Interviewer: The target is the putative RsbS from Vibrio, a negative regulator of sigma-B.

Target sequence: MESAITINSLDSTLIASIQVDLTNNVLLGFQQQLLEQIHKRSVDGVLLDLSGVGTLDRTNFEHLRKIIDSVGVMGTTCVLVGLRPGLVCALVELNVNTDGLQTVTSLEQGIELINQRRAGGA

Starting minibinder: SVAELLKPFSKSEQREALEILLAIFEEVRRVGDGNVLTDALKKASREAKNGPDPAFSKLVFDTIVSASQQYPETDDIIAFLRRMLA

Backbone model:
């Protein structure tokens, strides 16, 4: 199941692709891999590609949110990519806290957003 | 299903709900931001509680959810809505 999570780098941006539903085991593996990479090197941004995720329960959303928040505390921008309309509806119906989540529809848009933040910070 | 949700409402109300959905999903596609859909759902939920036509607002909410469960991609939802309105 570790193969269900792919983390690649493009310059100082990590691109994480999750092509299965977000279960507790998937999230634990993702958390460990992601935070290890950010700890070991300078990372300007994380693109979390959720286009392969069809559903998510409250417990697993809250775990994912903690991971995203941890990335933010480390000074790294995290952008969610490709949330399907059905997943958006599910999150609203769960009445979970989505405040402050940055979302885009494509990896290209996500890369552009990260690059703009780097340039704007100069 | 979308058809089952619409059935109890008048033809005028059915067309209005479908036109609202189409406008929402075309905006989702144009902007490329998941918050567009979130905001539309939250507005429909508030209006189902406190709006001038709570039953219609609930129809809009439920129809967005139903269409989004039936079609995983925004473009497919738009195509479906256009066919229903044709």
């Amino acid at each position: 199941m570790e193969s269900a999570i792919t983390i690649n780098s493009l310059d100082s941006t990590l691109i994480a692709s999750i092509q299965v539903d977000l279960t507790n085991n998937v999230l634990l593996g993702f958390q460990q891999q992601l935070l290890e990479q950010i700890h070991k090197r300078s990372v300007d941004g994380v693109l979390l590609d959720l286009s392969g995720v069809g559903t998510l329960d409250r417990t697993n959303f809250e775990h994912l949110r903690k991971i995203i928040d941890s990335v933010g505390v480390m000074g790294t921008t995290c952008v969610l990519v490709g949330l399907r309309p059905g997943l958006v509806c599910a999150l609203v119906e769960l009445n979970v806290n989505t405040d402050g989540l940055q979302t885009v529809t494509s990896l290209e848009q996500g890369i552009e957003l990260i690059n703009q933040r780097r340039a704007g910070g100069a | 299903s979308v058809a089952e949700l619409l059935k109890p409402f008048s033809k005028s109300e059915q067309r209005e709900a479908l036109e609202i959905l189409l406008a929402i999903f075309e905006e989702v596609r144009r902007v490329g931001d998941g918050n567009v859909l979130t905001d539309a759902l939250k507005k429909a939920s508030r209006e189902a509680k406190n709006g001038p036509d709570p039953a219609f607002s609930k129809l809009v909410f439920d129809t967005i959810v139903s269409a989004s469960q039936q079609y995983p991609e925004t473009d497919d939802i738009i195509a479906f809505l256009r066919r229903m309105l044709a």

Designer: All structures and binding effects here are computed predictions, not laboratory measurements.

Interviewer: The first trial pairs G32V, in a binder loop, with L41I, in its third helix. What happens?

Designer: The pair is predicted to be severely damaging. Originally, G32 forms a backbone-to-backbone hydrogen bond with target T105, and L41 rests against target C89 and V92. The variant has no reliable placement on the target. Both new side chains branch close to the backbone, which may restrict the fit, but neither can be blamed individually.

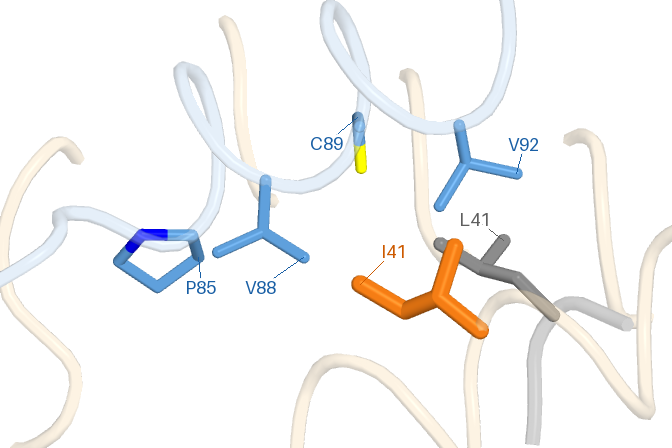
L41I is shown with the old side chain in gray, the new one in orange, and target P85, V88, C89 and V92 in blue. Only one of the repeated predictions is pictured each time, with dashes for its possible hydrogen bonds; only those that persist from model to model count as bonds in the text.

Interviewer: What about the loop mutations D33H and P72W?

Designer: They come out far behind the start in the prediction. Binder D33 hydrogen-bonds to target T103, while P72 only grazes target R84 and P85. With histidine and tryptophan, the docking becomes uncertain, perhaps through a lost bond, added bulk or both.

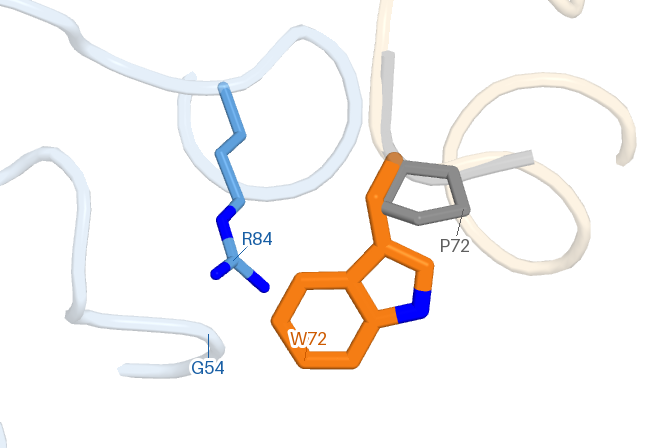
P72W is overlaid on the earlier pose, near target G54 and R84.

Interviewer: And T38D alone, in the third helix?

Designer: It is predicted to bind far worse. The threonine lies against target V92, and aspartate leaves no convincing complex. A charge is probably costly to bury beside that hydrophobic side chain.

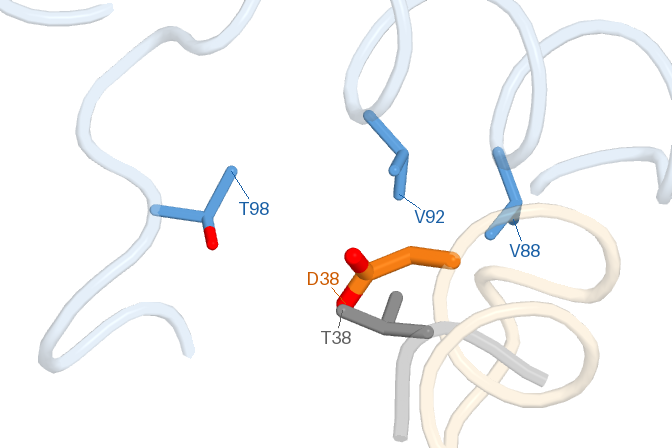
T38D is superimposed on the earlier pose beside target V88, V92 and T98.

Interviewer: How does S68K, in the fourth helix, fare?

Designer: It underperforms badly in silico. The small serine sits against target P85, and the lysine variant finds no dependable position. I infer that a long, charged side chain doesn't fit there.

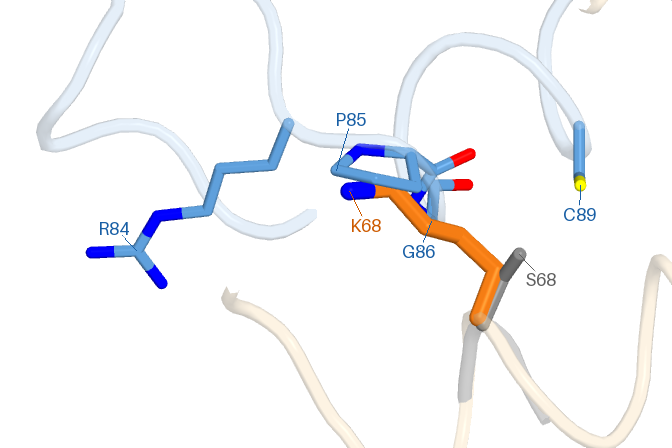
S68K is laid onto the earlier pose with target R84, P85, G86 and C89.

Interviewer: What comes of S45K in the third helix with I64M in the fourth?

Designer: The modelled interface improves, making this the best design so far, and both mutations carry forward. Serine has no consistent target contact, whereas lysine is long enough to hydrogen-bond to the backbone of target V92. Binder residue 64 only brushes target C89 either way. Binder L41 also gains contact with target V88.

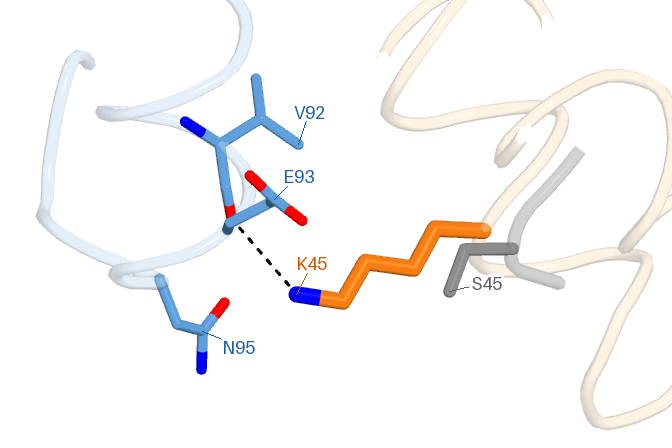
S45K appears with target V92, E93 and N95.

Interviewer: On that background, what do L37S and I77L do?

Designer: They are predicted to be very damaging. Binder L37, in the third helix, covers target P85 and V88, and I77 meets the same proline from the fifth. No trustworthy arrangement remains. Serine plausibly removes needed hydrophobic surface, although leucine's different shape could matter too.

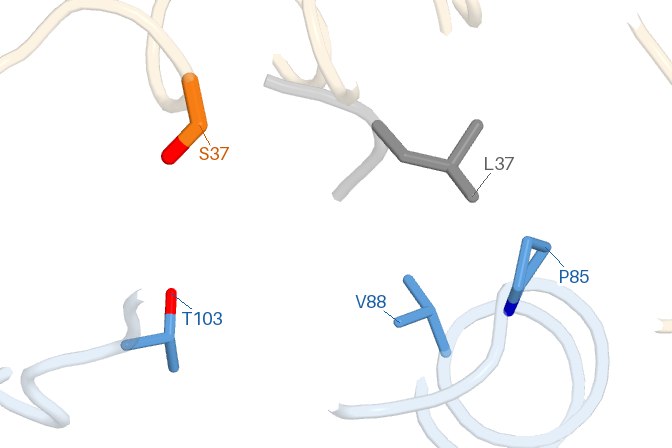
L37S is overlaid on the earlier pose near target P85, V88 and T103.

Interviewer: What about G32L by itself?

Designer: It falls far behind in the prediction. Glycine's backbone bonds to target T105, while the leucine variant cannot be placed with confidence. This loop may need glycine's small size or unusual backbone angles to approach the target.

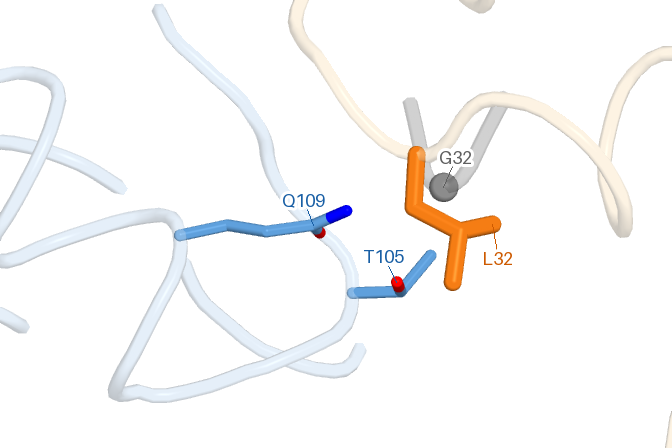
G32L is set on the earlier pose beside target T105 and Q109.

Interviewer: And L41M?

Designer: It is predicted to bind worse. Leucine touches V88, C89 and V92 on a target helix. Methionine keeps the latter two but loses V88, although binder F25 picks up contact with target P85. Both side chains are hydrophobic, so leucine's shape seems the better match.

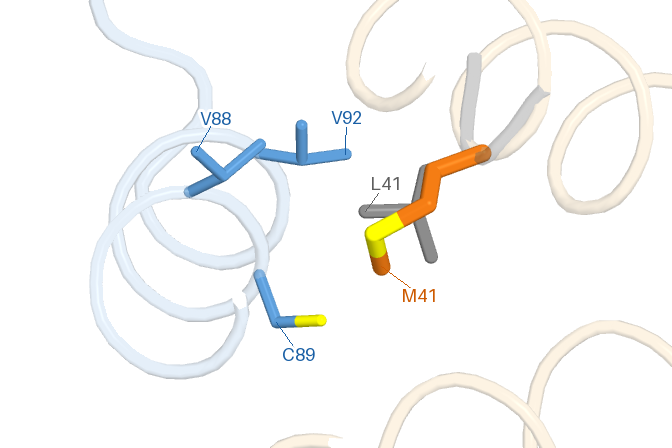
L41M is shown against target V88, C89 and V92.

Interviewer: How does G32R with S68Q turn out?

Designer: The modelled interface deteriorates sharply. Glycine's bonding to target T105 and serine's contact with target P85 give way to an uncertain complex. Both small residues grow, so crowding is plausible at either site.

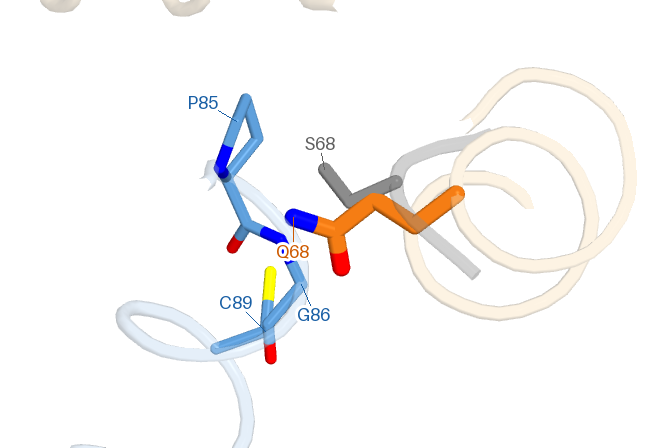
S68Q is superimposed on the earlier pose with target P85, G86 and C89.

Interviewer: What if the loop neighbours change together, as G32F and D33Q?

Designer: That variant underperforms heavily in silico. The original residues hydrogen-bond to target T105 and T103 respectively, and their replacements yield no credible docking. Losing glycine could suffice, so this says little about glutamine.

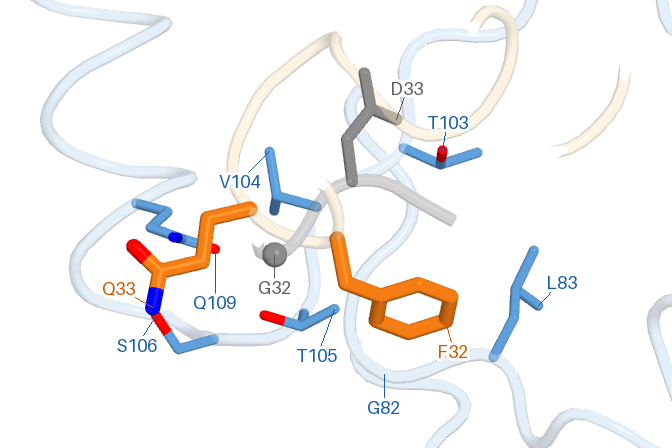
G32F and D33Q are laid onto the earlier pose near target T103, V104, T105 and Q109.

Interviewer: What about K42R, in the third helix, with I77M?

Designer: Predicted binding is far worse. Binder K42 hydrogen-bonds to target T98, and I77 contacts target P85. The variant's placement is too doubtful to assign contacts. Charge and hydrophobicity are preserved, and the contacts don't explain so large a drop.

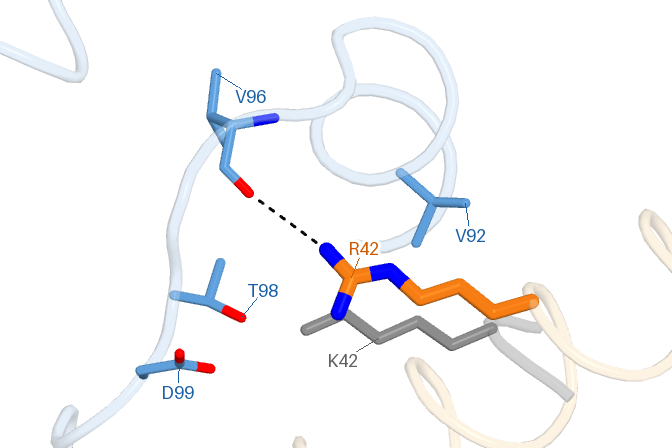
K42R appears beside target V92, V96, T98 and D99.

Interviewer: And L37Y with F61K?

Designer: Together they are predicted to be highly damaging. Binder L37 sits on target P85 and V88, while F61, in the fourth helix, leans on target E93. Lysine could in principle pair with that glutamate, but no reliable complex emerges. Tyrosine may be too bulky, or the lost phenylalanine ring may matter.

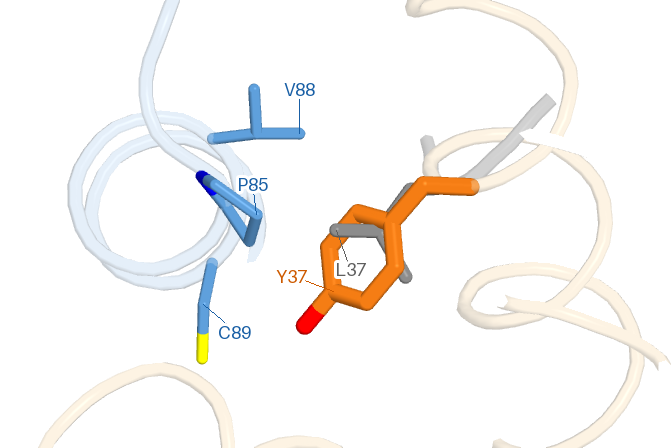
L37Y is shown with target P85, V88 and C89.

Interviewer: What does M64I, restoring isoleucine, do?

Designer: It is predicted to be tolerated, with essentially no change, so the best design so far keeps M64. Either residue only skims target C89. This points to S45K as the source of the earlier pair's gain.

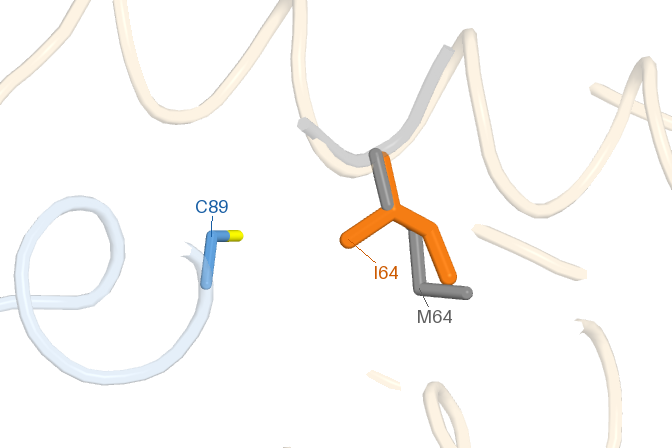
M64I is drawn next to target C89.

Interviewer: How about K45Y?

Designer: It comes out far behind in the prediction. Lysine bonds to the backbone of target V92, and tyrosine leaves the docking unresolved. A rigid ring probably cannot reproduce the reach of that flexible amine and may also get in the way.

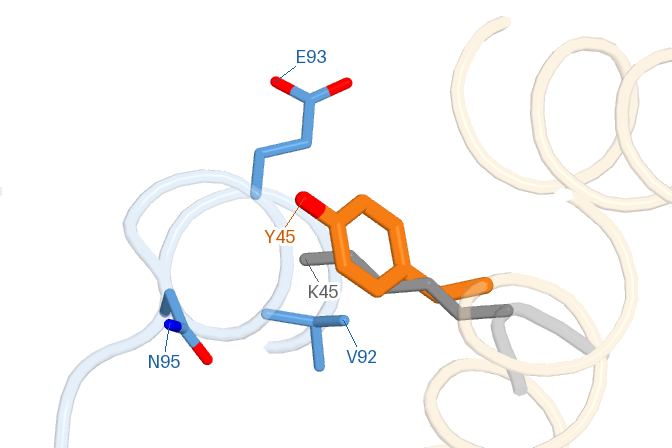
K45Y appears near target V92, E93 and N95.

Interviewer: What happens with T38F?

Designer: It greatly outperforms the best design so far in silico and is carried forward. On this background, threonine makes only glancing contact with target V88, V92 and T98. Phenylalanine presses against all of them, plus target L83 and L91. Binder N35 also gains a hydrogen bond to the backbone of target L101, and K42 a salt bridge with target D99. The ring appears to fill a hydrophobic pocket, which would also explain aspartate's poor showing.

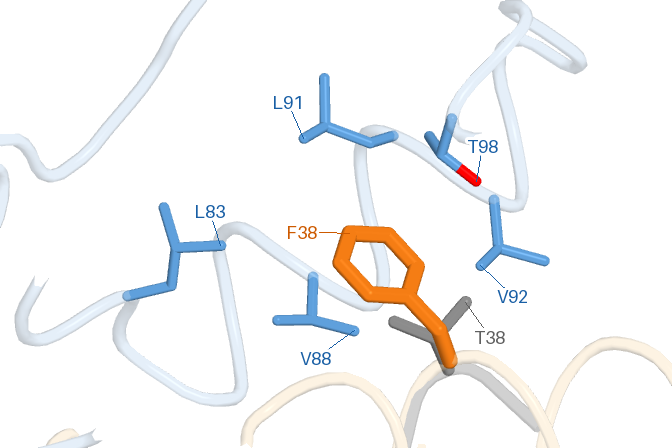
T38F is shown among target L83, V88, L91, V92 and T98.

Interviewer: From there, what about N35Y and L37D, both in the third helix?

Designer: The modelled interface deteriorates severely. Binder N35 hydrogen-bonds to target L101 and T103, and L37 covers target P85 and V88. The variant has no convincing position. Charge on that nonpolar patch is a likely cause, though losing asparagine's amide may contribute.

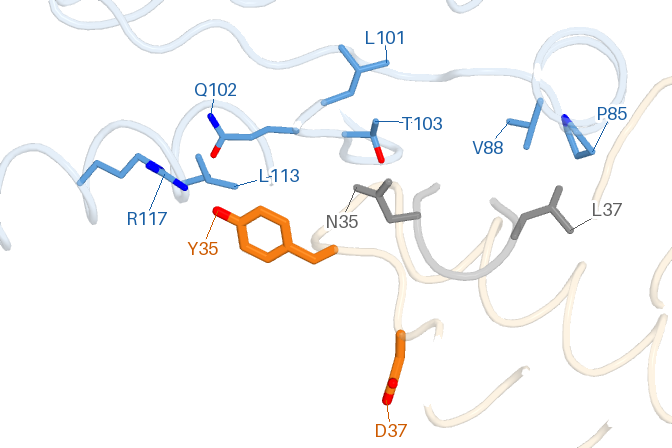
N35Y and L37D are overlaid on the earlier pose near target P85, V88, L101 and T103.

Interviewer: And N35S with S68I?

Designer: This pair is predicted to bind much worse. Asparagine's bonds and serine's contact with target P85 are replaced by an uncertain fit. The shorter residue 35 may not reach target L101, and isoleucine may crowd the proline, but the trial cannot separate these effects.

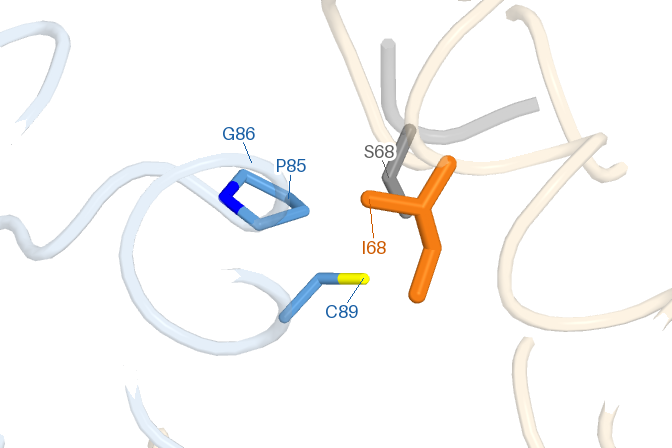
S68I is drawn with target P85, G86 and C89.

Interviewer: How do F38Y and S68R fare?

Designer: They trail far behind in the prediction. Binder F38 occupies the hydrophobic pocket and S68 adjoins target P85, while the variant lacks a dependable placement. Burying tyrosine's hydroxyl could be costly, but arginine resembles the lysine already tried at 68 and might explain the whole result.

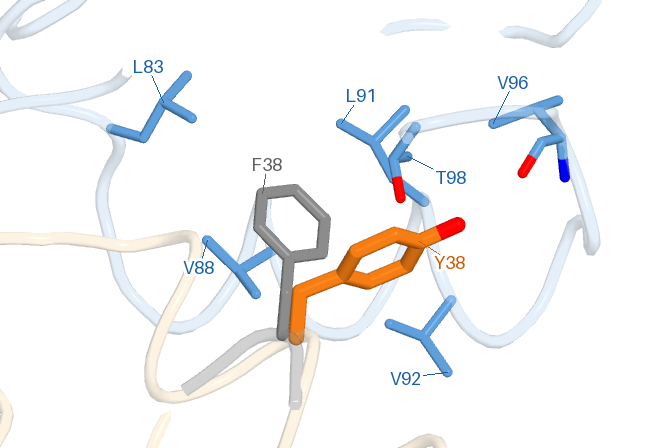
F38Y is set on the earlier pose among target L83, V88, L91, V92 and T98.

Interviewer: What about G34M, early in the third helix, with F61Y?

Designer: The combination is predicted to be advantageous, and both are kept. Methionine retains glycine's backbone hydrogen bond to target T103 and adds packing against target L83, P85 and V88. Tyrosine preserves the ring's contact with target E93 and adds a hydrogen bond to it. Either or both could account for the gain.

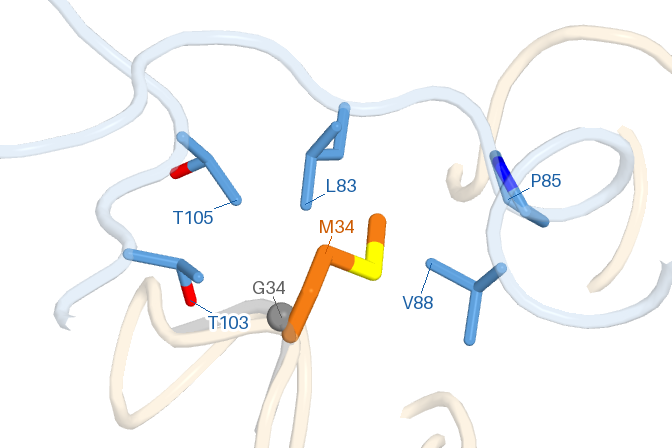
G34M appears with target L83, P85, V88, T103 and T105.

Interviewer: Which design is best overall?

Designer: That one, which is predicted to bind far better than the start and has a confidently modelled interface. It carries G34M, T38F, S45K, F61Y and I64M.

Its sequence is: SVAELLKPFSKSEQREALEILLAIFEEVRRVGDMNVLFDALKKAKREAKNGPDPAFSKLVYDTMVSASQQYPETDDIIAFLRRMLA

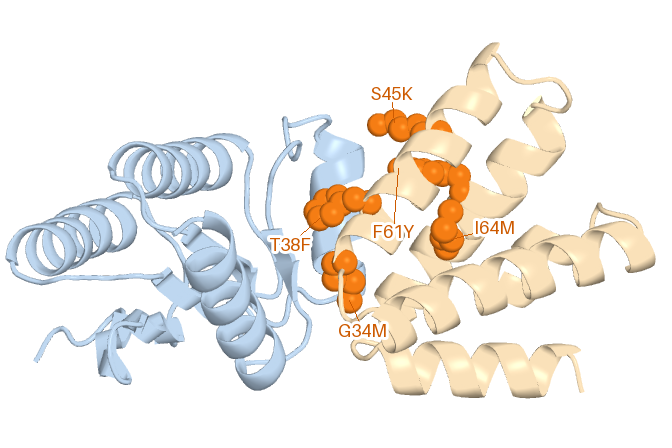
The whole final complex shows the target in pale blue and the binder in pale orange, with side chains that differ from the start as orange spheres.

Interviewer: So what does this target want from a binder?

Designer: The predictions favor hydrophobic coverage of target L83, P85, V88, C89, L91 and V92, mainly from the binder's third helix. Phenylalanine at 38 has the clearest support, and leucine is preferred to methionine at 41. Binder M34, L37 and I77 extend that surface, though their evidence comes from paired mutations.

Around this patch, they favor polar links: binder G32 to target T105, D33 and N35 to the target strand and loop around T103 and L101, K42 to target T98 and D99, K45 to the backbone of target V92, and Y61 to target E93.

On the binder, they disfavor enlarging G32 or S68, placing a negative charge at 38, and swapping K45 for tyrosine. Less directly, they also argue against polar replacements for L37.